How do you fit a small helical protein against a surface crowded with arginines? Each one carries a positive charge, several hydrogen-bond donors and a stretch of hydrocarbon, so charge and shape have to be handled together. That is the problem at this site on the YlxR domain-containing protein from Agrococcus. All structures and binding effects here are computed, and none has been measured.

The target sequence: MPIRMCLGCRMRCEQDALVRLVAANGAVVVDEGRRLPGRGAWVHSDAACVQRATRSLGHALRSRGLDATPIEAWAARLAGDGHDRKTETTMDN

The starting minibinder, 66 residues long: SDEEVIEGVLEAARMLDYSPREIRRFRRGLRLLSPRELRRFRRALERMEYARMLDELFRFADRHVQ

A model of the two together, with the target as the first chain:
């Protein structure tokens, strides 16, 4: 199992604990299948790590001027929408 | 030591998903640096500023390694 650094929190983590981000068409997107070509950046799938990572994405992906809107939208879903379907029966902060 | 700094920078590059080819170019670039310049990279490692440090190294290598 490869060890990667989470771009957000800078912790060394097993790759399976992280999500791969890649540059595609001038934007940053989540590579859920790990099939997209090019370099990846790795981040925990939580809003805080994604938010912290956004500033470093251009450095990590070797691309300047990347549109972070898709990954920011994805992160907003993790923070606000991730549990609205199931939280009624279990309170978990 | 200078070699410890070089190896530390290359380890960070591997963890941030740089390819083996990129890492070889980084090593070549790091060996062009004076000890004074390498101390800057040592400080970046100590501050855990890995992505910015590697981006700086990438730009340096792009200009000076080939």
């Amino acid at each position: 199992m490869p060890i990667r650094m989470c771009l957000g929190c800078r912790m060394r983590c097993e790759q399976d604990a992280l999500v791969r981000l890649v540059a595609a068409n001038g934007a940053v997107v989540v590579d859920e299948g790990r099939r997209l070509p090019g370099r990846g950046a790795w981040v925990h799938s939580d809003a805080a790590c994604v938010q912290r990572a956004t500033r470093s994405l251009g450095h990590a992906l070797r691309s300047r001027g990347l549109d972070a809107t898709p990954i920011e939208a994805w992160a907003a879903r993790l923070a606000g929408d991730g549990h609205d379907r199931k939280t009624e029966t279990t309170m978990d902060n | 030591s200078d070699e410890e700094v070089i190896e530390g920078v290359l380890e960070a590059a591997r963890m941030l998903d740089y390819s083996p080819r990129e890492i070889r170019r980084f090593r070549r670039g790091l060996r062009l640096l004076s000890p004074r310049e390498l101390r800057r990279f040592r400080r970046a490692l100590e501050r855990m500023e890995y992505a910015r440090m590697l981006d700086e190294l990438f730009r340096f290598a792009d200009r000076h390694v080939q």

Each trial is compared with the parent sequence, meaning the best design so far. Replacements are always in the binder.

Trial 1, F58→Y/R59→S in helix 4, is predicted to strengthen binding greatly. The ring at 58 lies against target R62 both before and after. Binder R59 sits close to the like charge of target R64, whereas serine is neutral and hydrogen-bonds to target R62. Trading repulsion for a hydrogen bond is a plausible explanation, but neither replacement is tested alone. Both enter the parent sequence.

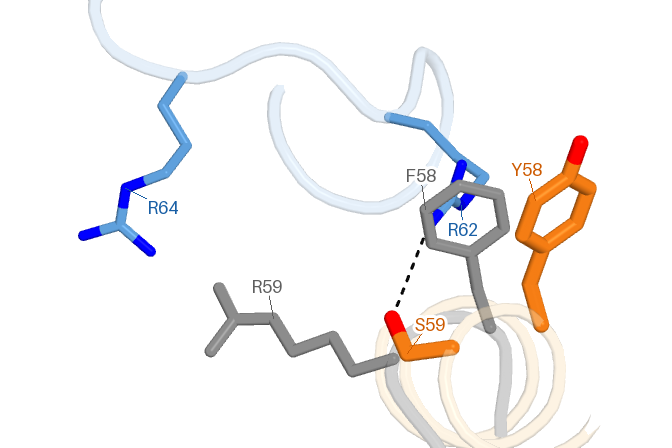
F58→Y/R59→S near target R62 and R64, with old side chains in gray, new ones in orange and target residues in blue. Throughout, dashed lines are the polar contacts of just the one model drawn; the text counts only contacts that most of the models share.

In trial 2, the calculation disfavors M48→L. Either residue in this loop touches target R10 and makes a backbone hydrogen bond to it. Elsewhere, binder Y50 loses its contact with R10, while binder R14 gains a backbone hydrogen bond to target R4. Branched leucine may fit less comfortably than flexible methionine, which stays.

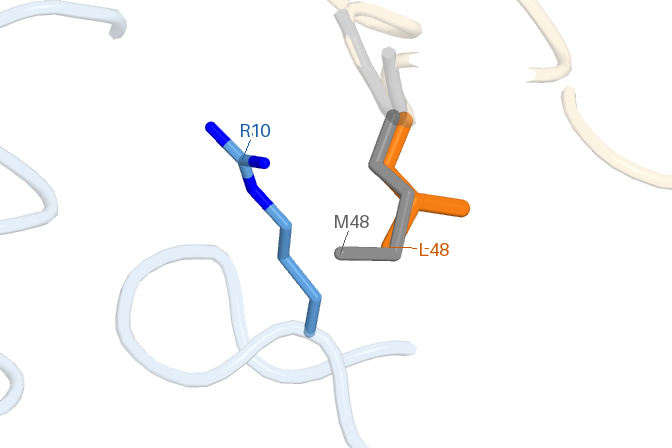
M48→L beside target R10.

A51→Q, trial 3, is predicted to weaken binding sharply. The alanine in helix 4 rests against target A60, and with glutamine the binder cannot be placed reliably. A longer, polar side chain probably lacks room where the two helices meet.

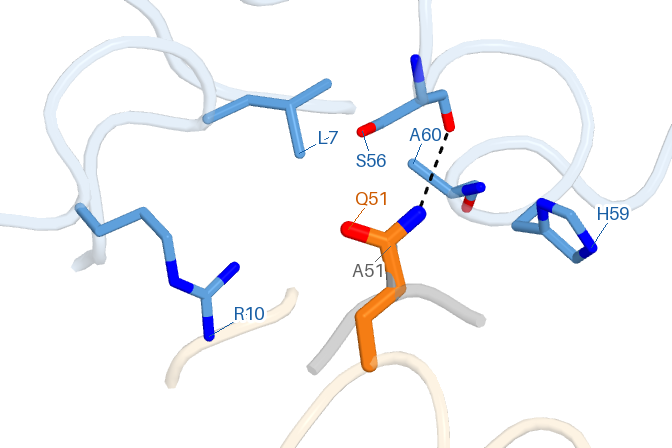
A51→Q with target L7, R10, S56, H59 and A60.

Trial 4 makes R14→M in helix 1 and is strongly disfavored. R14 has no persistent target contact in the parent sequence, yet the variant has no dependable binding geometry. The contacts do not explain this result.

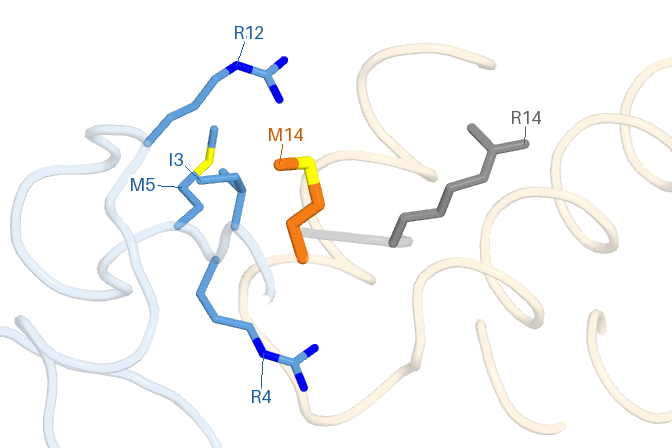
R14→M with target I3, R4, M5 and R12.

With R52→Q in trial 5, predicted binding is much weaker. Arginine and glutamine both lean on target H59 from helix 4, so no lost contact accounts for the drop. Arginine's length or charge may matter in some less direct way.

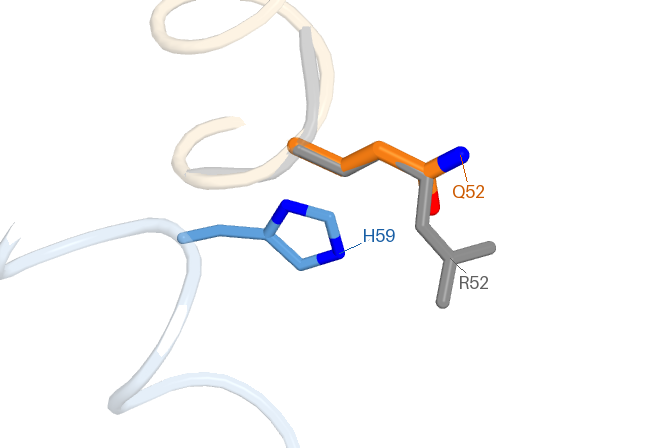
R52→Q beside target H59.

Trial 6, M48→E, is heavily disfavored by the calculation. Methionine lies along target R10, while glutamate leaves the complex poorly defined. An acid next to an arginine looks attractive on paper, but this result and the leucine one together suggest that the position suits a flexible, nonpolar chain.

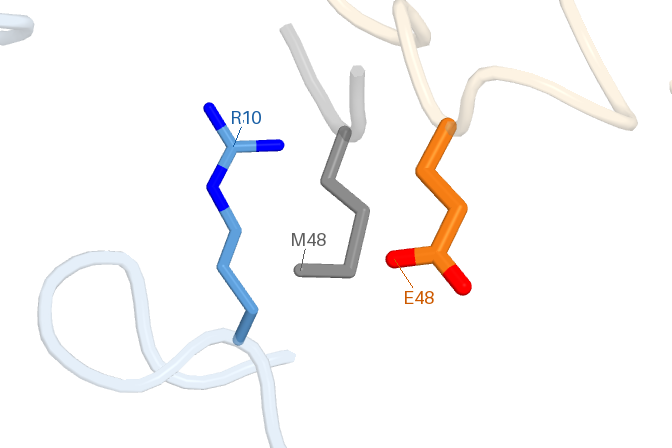
M48→E beside target R10.

R47→A in helix 3, trial 7, is expected to weaken binding considerably. Neither residue holds a steady contact with the target at this stage, and the only change is that target R4 touches binder M15 instead of packing against binder D17. That hardly explains so large an effect.

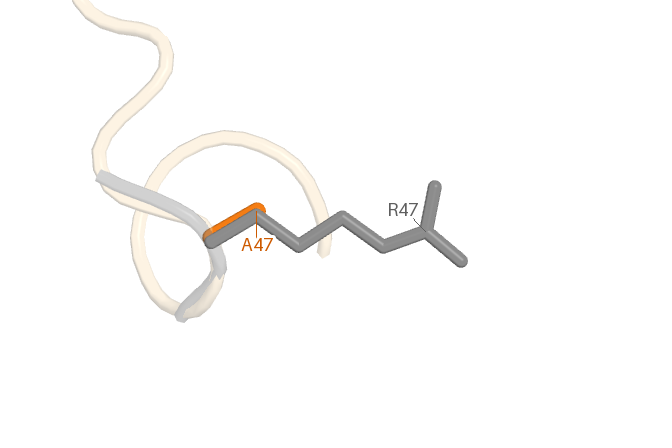
R47→A, with no target residue near enough to be drawn.

In trial 8, A51→V is strongly disfavored. Valine keeps the contact with target A60 and also reaches target S56 and H59, but binder L16 loses its backbone hydrogen bond to target R39. As with glutamine, the extra bulk may hold the helices apart and disturb the fit elsewhere. Touching more residues need not make a better interface.

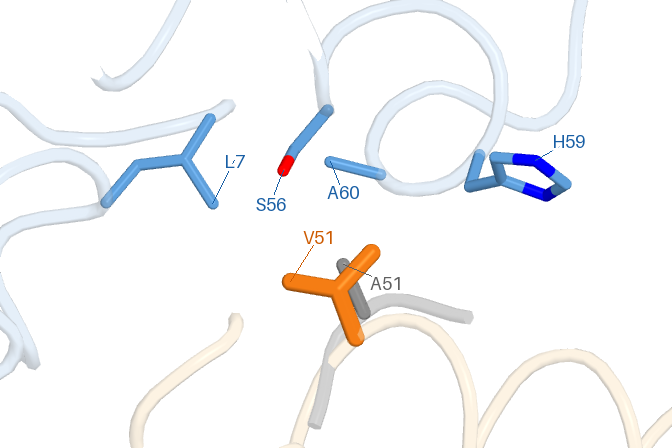
A51→V with target L7, S56, H59 and A60.

Trial 9 makes M15→Y in helix 1 and is predicted to strengthen binding. Like methionine, tyrosine contacts target M5 and R12 and pairs its backbone with that of M5. It also reaches target I3, and this broader cover of the strand surface may outweigh the loss of the backbone hydrogen bond between binder L16 and target R39. Y15 joins the parent sequence.

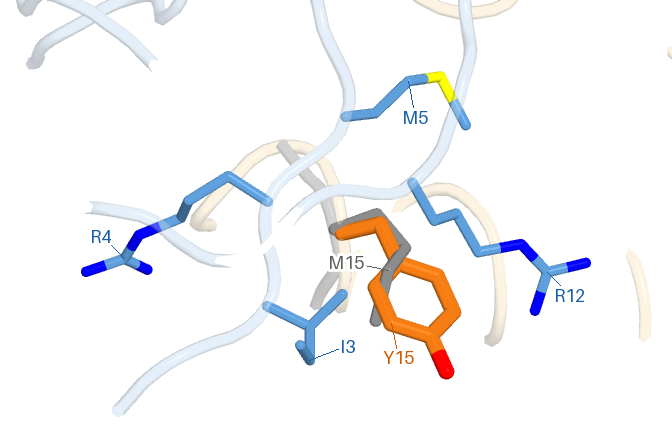
M15→Y with target I3, R4, M5 and R12.

The calculation disfavors Y50→Q in trial 10. From helix 4, tyrosine spans target M5 and R10, while glutamine touches only M5. The broad ring seems better able to lie against both long side chains, and it is retained.

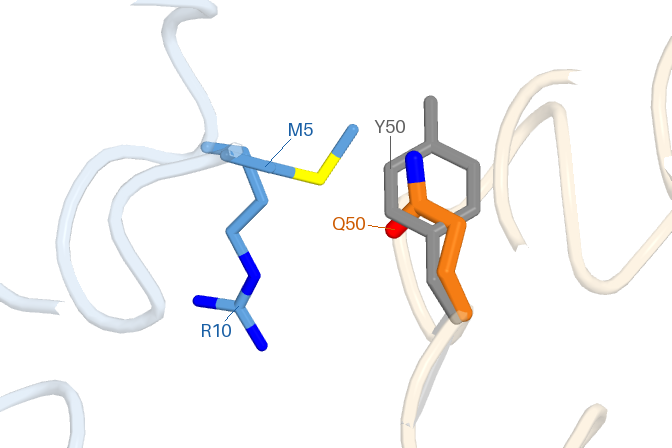
Y50→Q with target M5 and R10.

For trial 11, E22→Q in helix 2, the prediction is much weaker binding. Glutamate forms a salt bridge with target R39, and the glutamine variant has no trustworthy placement on the target. Because the two side chains are nearly the same size, the missing charge is the likely cause.

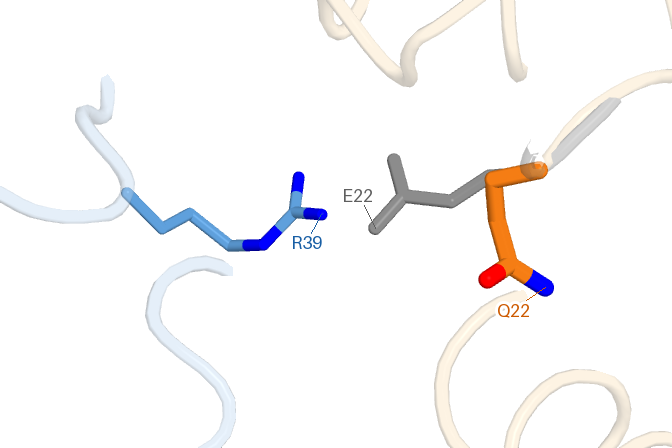
E22→Q near target R39, with the variant laid onto the earlier design's pose.

Trial 12, L16→M at the end of helix 1, is favored by the calculation. Leucine's contact with target M5 gives way to a restored backbone hydrogen bond to target R39. Binder R14 gains a backbone hydrogen bond to target R4, binder D17 a hydrogen bond to target W42, and binder A51 a contact with target H59. The salt bridge from binder E22 to R39 is lost, so it is apparently dispensable in this arrangement. Unbranched methionine may let the adjoining loop settle more closely, and it is carried forward.

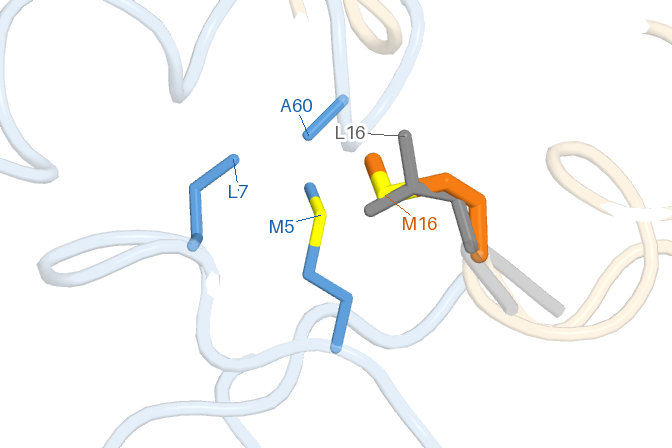
L16→M with target M5, L7 and A60.

Y18→W, trial 13, is predicted to weaken binding severely. The loop tyrosine rests on target R39, and with tryptophan no convincing complex emerges. The larger ring may not fit, or the tyrosine hydroxyl may be missed.

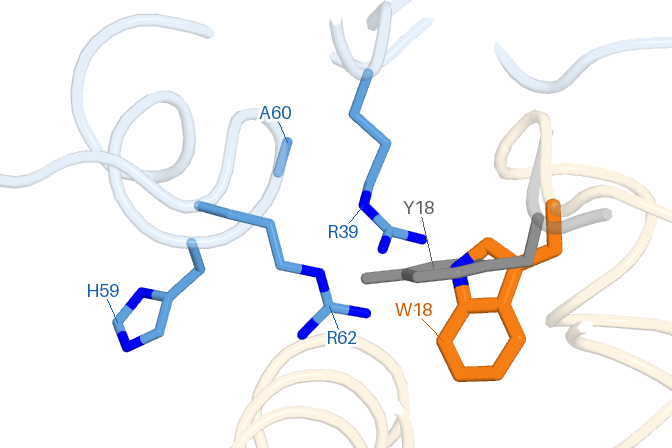
Y18→W with target R39, H59, A60 and R62.

In trial 14, the calculation strongly disfavors D55→N in helix 4. Aspartate touches target H59 and hydrogen-bonds to it. Asparagine keeps the touch but makes its hydrogen bonds with target R62 instead. Binder A51 also loses H59, and binder R14 loses its bond to target R4. The carboxylate probably helps position the helix in a way that the neutral amide cannot.

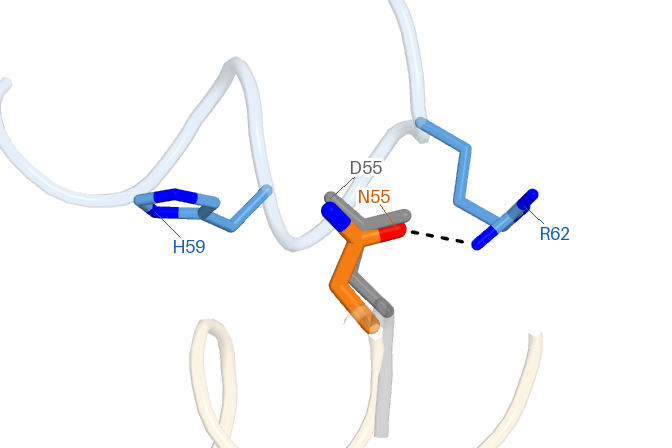
D55→N with target H59 and R62.

Trial 15 combines D17→S/A51→L, and predicted binding weakens greatly. In the parent sequence, loop residue D17 forms a salt bridge with target R4 and hydrogen-bonds to target R39 and W42, while A51 nestles against target H59 and A60. The variant's position on the target is uncertain. Leucine fits the pattern of poorly tolerated bulk at 51, but serine also removes a well-connected acid, and the two effects cannot be separated.

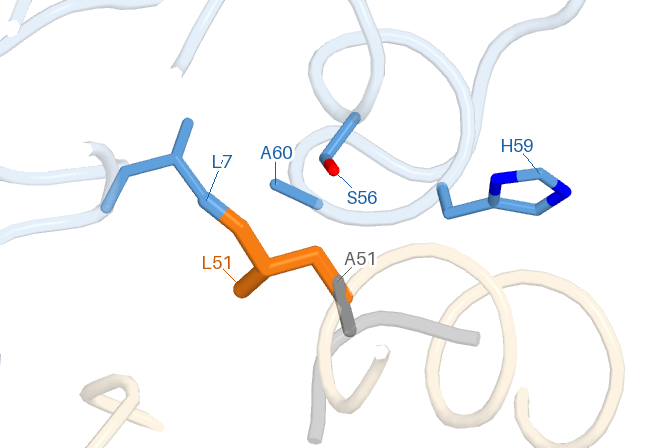
A51→L with target L7, S56, H59 and A60.

Trial 16, Y18→F/Y58→M, is disfavored by a wide margin. The tyrosines lie against target R39 and R62 respectively, and neither new residue keeps a lasting contact. The binder shifts, losing the backbone hydrogen bonds from its R14 to target R4 and from its M16 to target R39. The missing hydroxyl at 18, the missing ring at 58, or both could be responsible.

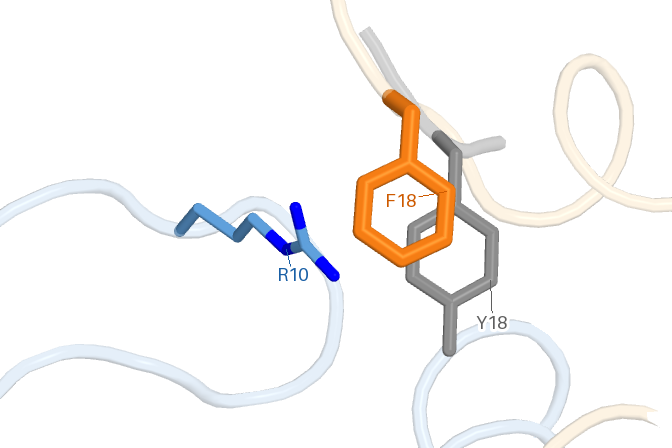
Y18→F with target R10 drawn and the old binder laid onto the new pose.

The best design overall comes from trial 12. It carries M15→Y/L16→M/F58→Y/R59→S, has a confidently modelled interface, and is predicted to bind far more strongly than the start.

Its sequence: SDEEVIEGVLEAARYMDYSPREIRRFRRGLRLLSPRELRRFRRALERMEYARMLDELYSFADRHVQ

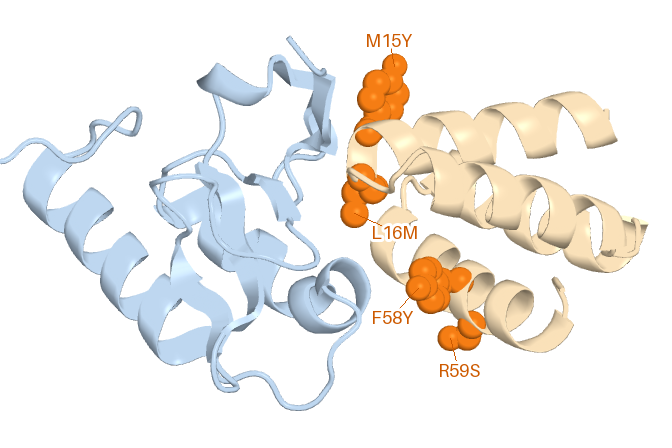
The whole final complex, with the target in pale blue, the binder in pale orange and side chains that differ from the start as orange spheres.

So what does this target want? Around the end of the binder's first helix, the predictions favor tyrosine at 15 covering target I3 and R12, with its backbone paired to target M5. Next come a flexible methionine at 16, aspartate at 17 facing target R4 and W42, and tyrosine at 18 against target R39. The case for D17 rests mainly on its contacts, since it is never replaced alone.

In the other part of the interface, they favor methionine at 48 along target R10, an aromatic ring at 50 over target M5, and a small alanine at 51 against the target helix. Arginine at 52 and aspartate at 55 engage target H59, and tyrosine at 58 with serine at 59 is favored as a pair near target R62.

The calculations argue against extra bulk at 51, tryptophan at 18, leucine or glutamate at 48, neutral amides in place of the acids at 22 and 55, and probably a positive charge beside target R64. They also caution against stripping arginines from the binder just because the target is basic: the replacements at 14, 47 and 52 are each predicted to weaken binding greatly.